Student: A histidine sits on a strand at the heart of this site on Burkholderiales elongation factor Tu. How does a nanobody engage it?

The target: MNRSADAEVLLHLVATEMGGKNRPVKSGYRPVYAIREDYWTSTNHDFLDVVEFAPGQIGRAHVWFLSPEVYPKSLWVGREMSVAEGNRVVGKAVVVKVLNPLLVAEKN

The starting nanobody: EVQLQASGGGLVQAGGSLRLSCAASRSLSDFLILGWYRQAPGKQRELVASIYRSGFTLYPDSVKGRFAISRDNAENTVYLQMNSLKPEDTAVYYCNTVDSDGRHFWGQGTQVTVSS

Tutor: All structures and binding outcomes here are computed, not measured. Numbering is sequential along each chain. The binder's CDR2 residue Tyr52 hydrogen-bonds to that histidine, His12, and lies against target Glu80, Lys92 and Val94. CDR1 and CDR3 add hydrophobic contacts.

Student: With that as the current lead, does Y52R/V98L reduce affinity?

Tutor: Yes, predicted affinity falls sharply. The substitutions replace that ring and enlarge CDR3's Val98, which touches target Leu10. No reliable pose emerges, and either could be responsible.

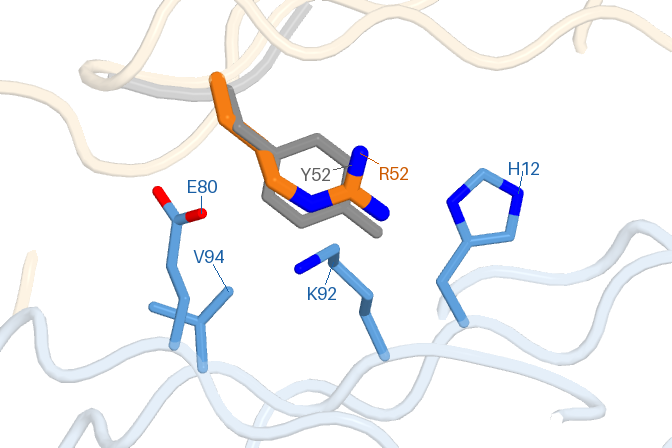
Y52R is overlaid on the earlier pose, old side chain gray and new orange, with target His12, Glu80, Lys92 and Val94 blue. In every panel, a dashed line is a polar contact in that particular model; some don't hold up in repeat predictions, and the text doesn't count them.

Student: Does Y52N/F56S give better affinity than the current lead?

Tutor: No, much poorer predicted affinity, with no settled pose. CDR2 loses both rings that rest against target Lys92, and small polar groups probably cover its hydrocarbon stem poorly.

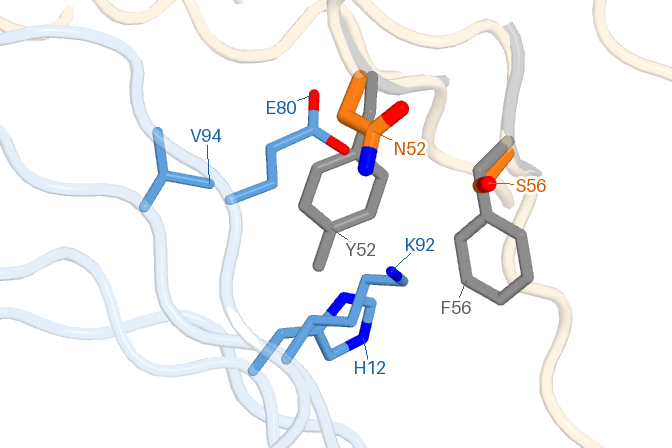
Y52N/F56S is overlaid on the earlier pose by target His12 and Lys92.

Student: Is Y52P/G102R a gain or a loss?

Tutor: A large predicted loss, leaving the placement uncertain. Proline removes the aromatic ring and constrains the backbone, while arginine adds bulk and charge where CDR3's Gly102 grazes target Val96.

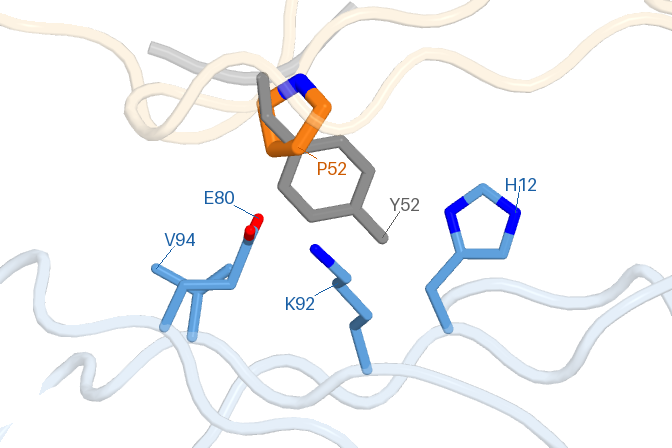
Y52P appears with target His12, Glu80, Lys92 and Val94.

Student: Say we introduce Y52S alone. Gain, loss or no real change?

Tutor: A large predicted loss, again without a dependable pose. This step isolates the position: serine keeps a hydroxyl, but presumably cannot span the four target residues that tyrosine reaches.

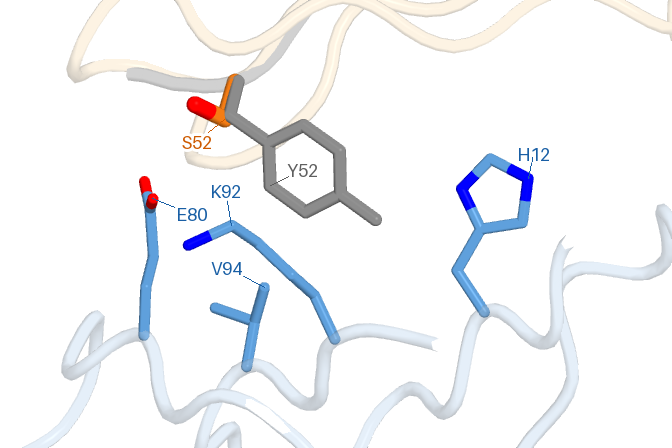
Y52S is overlaid on the earlier pose by target His12, Glu80, Lys92 and Val94.

Student: Does S50Y/L58F/V98Q reduce affinity?

Tutor: Yes, steeply in the prediction, and no clear pose remains. Two larger CDR2 side chains may crowd target His12, while glutamine brings a polar group toward target Leu10.

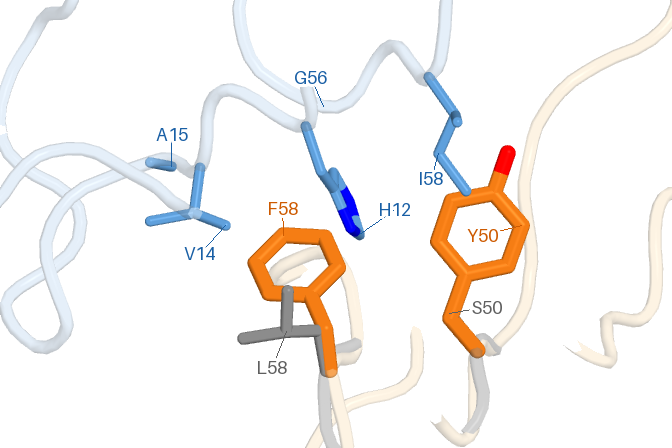
S50Y/L58F is overlaid on the earlier pose by target His12, Val14 and Ile58.

Student: Does S54D/L58F/D101Y improve affinity?

Tutor: No, modelled affinity is far poorer, with no trustworthy pose. Binder Ser54 hydrogen-bonds to target Glu80, which aspartate could repel. Binder Leu58 rests on target His12 and Val14, whereas binder Asp101 has no steady partner. Their contributions cannot be separated.

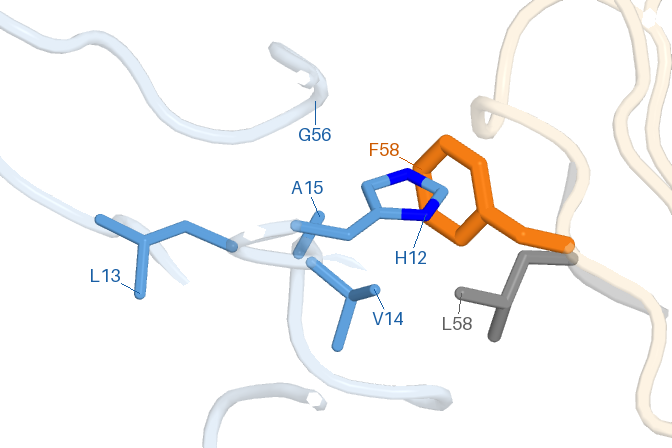
L58F is overlaid on the earlier pose by target His12 and Val14.

Student: Is G102V a gain or a loss?

Tutor: A large predicted gain, making it the current lead. Where glycine only brushes target Val96, valine nestles against target Leu10, Arg60 and Val96, plausibly covering exposed nonpolar surface. The pose shifts: binder Ser50 gains a hydrogen bond to target His12 and binder Leu58 reaches target Gly91, although binder Ile33 leaves target Ile58.

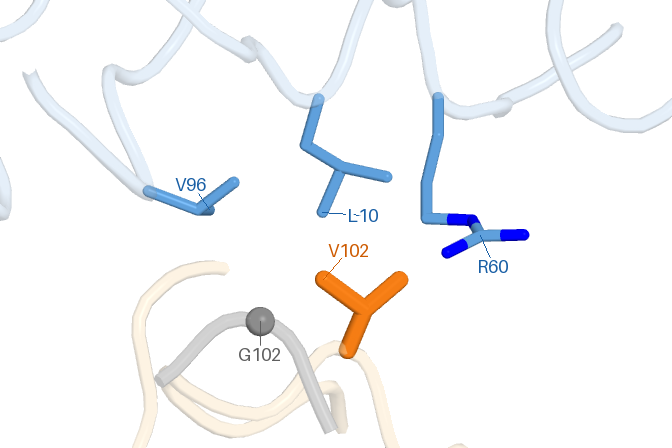
G102V appears with target Leu10, Arg60 and Val96.

Student: Say we add I33Y/Y59G. What happens?

Tutor: A predicted loss. CDR1's position 33 trades target Leu10 for His12 and Ile58, while CDR2's position 59 still skims target Val14. New contacts form elsewhere, but binder Ser50 loses its hydrogen bond and binder Val102 leaves target Leu10, which may outweigh them.

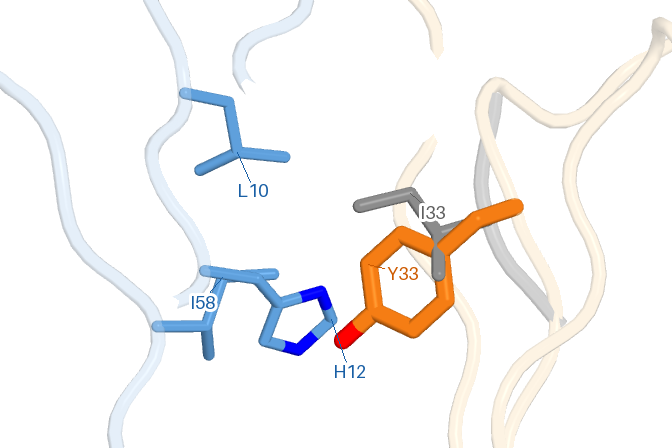
I33Y appears with target Leu10, His12 and Ile58.

Student: Does L32Y reduce affinity?

Tutor: Yes, predicted affinity drops greatly. This CDR1 position keeps target Val94 and adds Gly78 and Val96, yet binder Leu47 and Ser50 lose their contacts with target His12. A broader local footprint may come at the expense of the central fit.

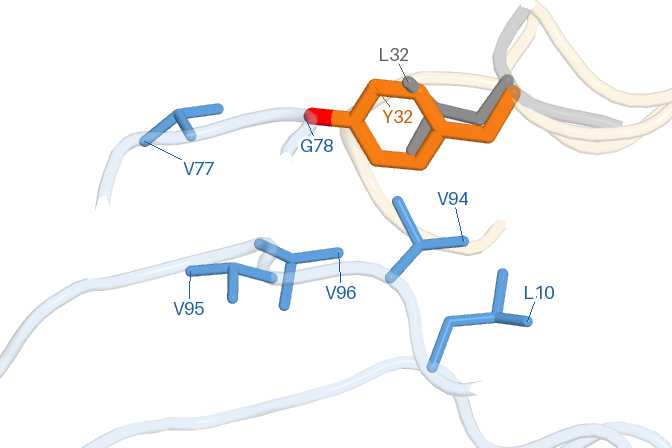
L32Y appears with target Gly78, Val94 and Val96.

Student: Does R53L give better affinity?

Tutor: No, far poorer computed affinity. CDR2's Arg53 makes a backbone hydrogen bond to target Glu80, which leucine hardly contacts. Arginine may support the loop's shape or complement the nearby negative charge.

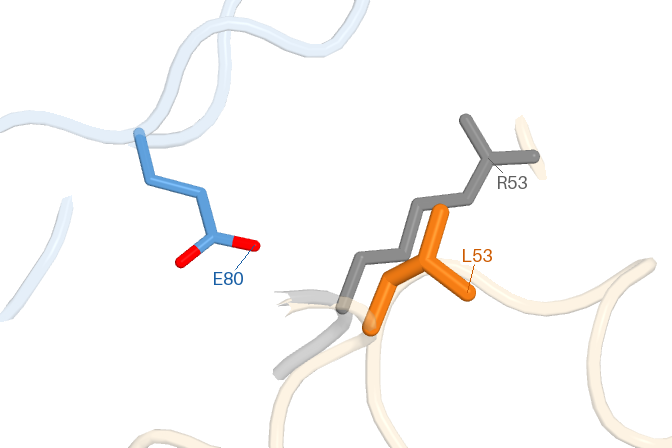
R53L appears with target Glu80.

Student: Is I33L a gain or a loss?

Tutor: A predicted loss. The side chain moves from target Leu10 to Ile58, and binder Ser50's bond to target His12 disappears. Branching seems to matter even at equal size.

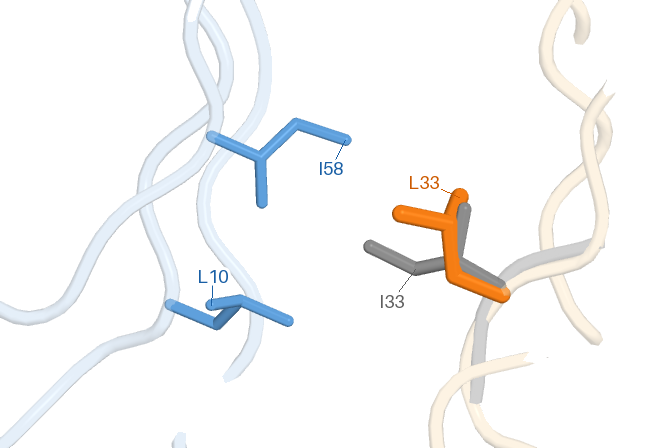
I33L appears with target Leu10 and Ile58.

Student: Say we make I33Y/F56L. Gain or loss?

Tutor: A heavy predicted loss, with no convincing pose. Binder Ile33, against target Leu10, becomes bulkier, and the ring on target Lys92 goes. Either could hurt.

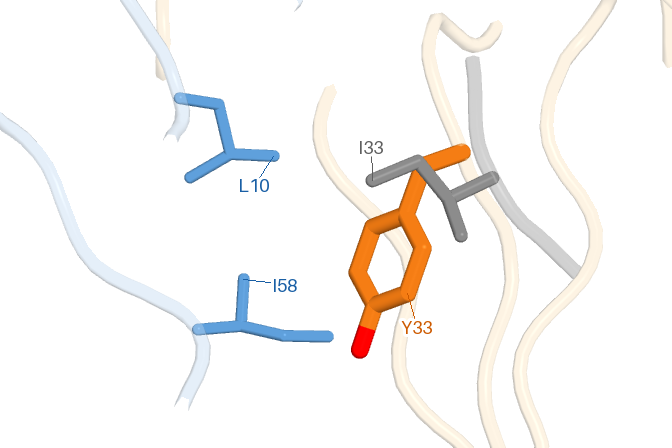
I33Y appears with target Leu10 and Ile58.

Student: Does L32Y/V102G reduce affinity?

Tutor: No, it raises predicted affinity and becomes the current lead. Binder Tyr32 covers target Leu10, Gly78 and Val96 besides Val94, while the restored glycine gives up valine's packing. The design is now the start plus L32Y, so tyrosine helps with Gly102 but hurts with Val102. Perhaps the two larger side chains compete for one patch.

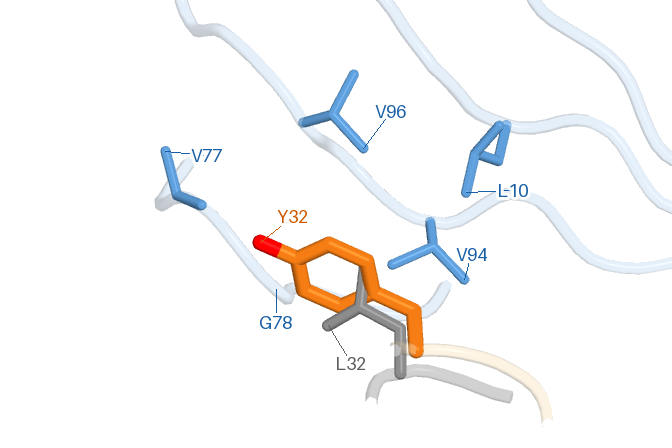
L32Y appears with target Leu10, Gly78, Val94 and Val96.

Student: Does S50A/V98L improve on that?

Tutor: No, predicted affinity is much poorer. Alanine loses serine's faint contact with target His12. Leucine retains valine's partners, target Leu10 and Ile58, but binder His104 stops packing against the latter, possibly through crowding.

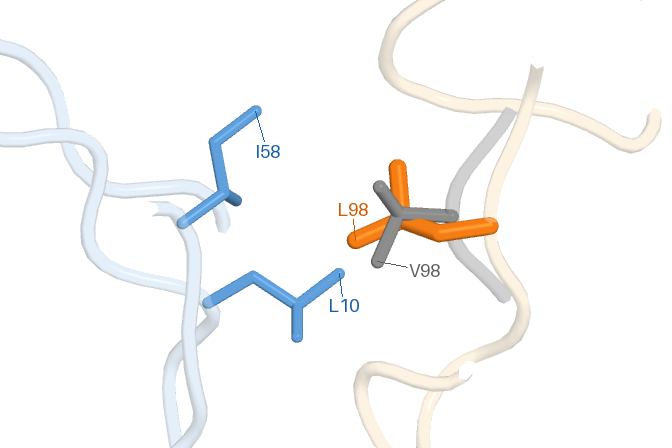
V98L appears with target Leu10 and Ile58.

Student: Is Y32W/Y52R/S100A a gain or a loss?

Tutor: A large predicted loss, with the pose unresolved. Removing the ring beside target His12 may suffice, although this step also enlarges binder Tyr32 and trims binder Ser100, both touching target Val96.

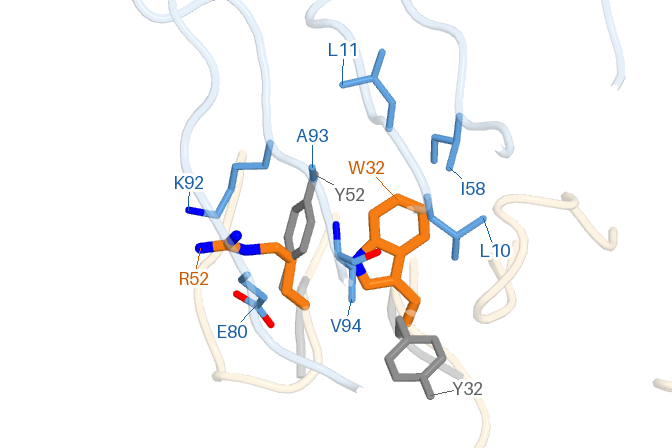
Y32W/Y52R is overlaid on the earlier pose by target Leu10, Glu80, Lys92 and Val94.

Student: Say we engineer in R53H/H104F. What follows?

Tutor: A large predicted loss. Binder position 53 keeps its backbone bond to target Glu80. In CDR3, phenylalanine still lies against target Ile58 but cannot make histidine's hydrogen bond to its backbone, a plausible cause.

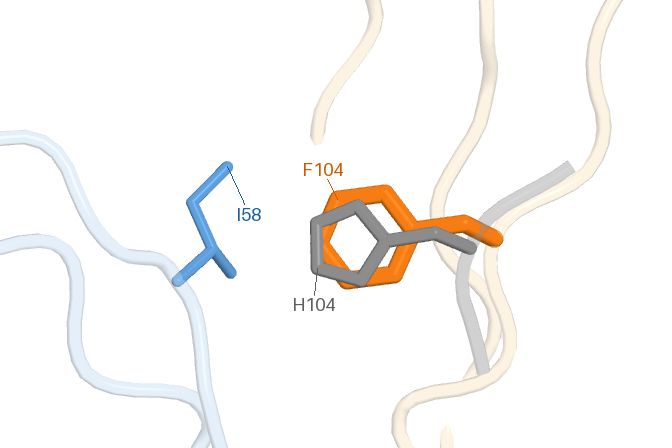
H104F appears with target Ile58.

Student: Does H104L alone reduce affinity?

Tutor: Yes, modelled affinity falls steeply. Leucine loses that hydrogen bond and scarcely reaches target Ile58. Binder contacts with target Leu10, Val96 and Arg60 also go, suggesting that the bond steadies this side of the interface.

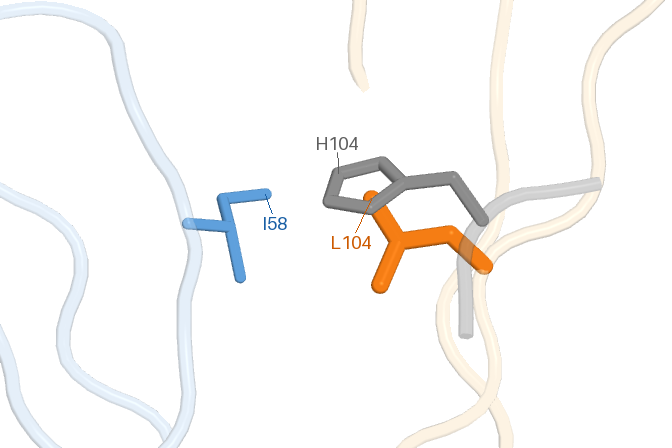
H104L appears with target Ile58.

Student: Does Y52F/G102A/H104Q give better affinity?

Tutor: Yes, better predicted affinity, and it becomes the current lead. Binder Phe52 loses the hydrogen bond to target His12 but packs against all four of tyrosine's partners. Alanine firms up glycine's faint contact with target Arg60, and glutamine preserves the bond to target Ile58's backbone. Framework Tyr37 also gains a bond to target Gly56's backbone. No single substitution can take the credit.

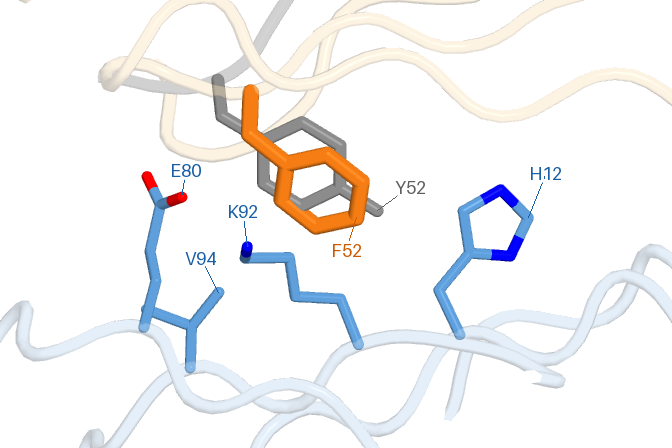
Y52F appears with target His12, Glu80, Lys92 and Val94.

Student: Is I33L/F52K/S54Y a gain or a loss?

Tutor: A large predicted loss, without a credible pose. Lysine replaces the ring with positive charge near target Lys92, tyrosine replaces the small serine bonded to target Glu80, and leucine reshapes the side chain against target His12 and Ile58.

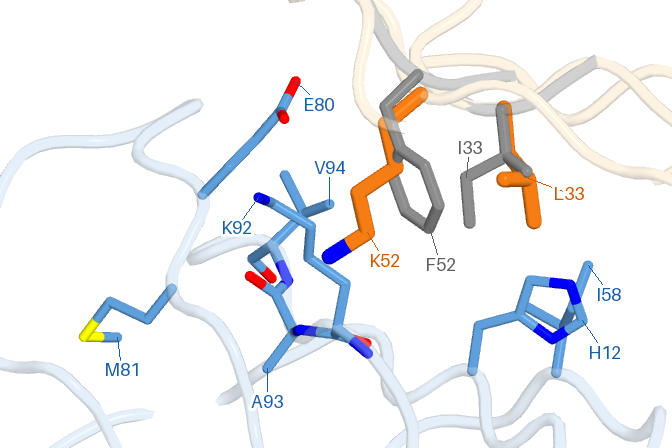
I33L/F52K is overlaid on the earlier pose by target His12, Ile58 and Lys92.

Student: Which design is best overall?

Tutor: The one carrying L32Y/Y52F/G102A/H104Q, predicted to bind far better than the start, with a confidently modelled interface.

Its sequence: EVQLQASGGGLVQAGGSLRLSCAASRSLSDFYILGWYRQAPGKQRELVASIFRSGFTLYPDSVKGRFAISRDNAENTVYLQMNSLKPEDTAVYYCNTVDSDARQFWGQGTQVTVSS

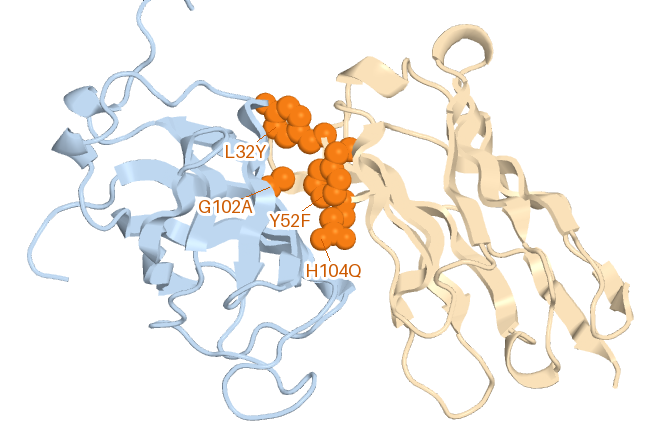
The final complex shows the target pale blue and the binder pale orange, with side chains that differ from the start as orange spheres.

Student: What does this target want from a binder?

Tutor: The predictions favor an aromatic ring at binder position 52, spanning target His12, Glu80, Lys92 and Val94; its hydroxyl appears dispensable. They favor tyrosine at 32 over target Leu10, Val94 and Val96, paired with glycine or alanine at 102, and histidine or glutamine at 104 to hydrogen-bond with target Ile58's backbone.

They also favor keeping binder Ile33 and Arg53 and, less certainly because these change only in combinations, Ser50, Ser54, Phe56, Leu58 and Val98. They disfavor a nonaromatic residue at 52, a purely hydrophobic one at 104, and Tyr32 together with Val102.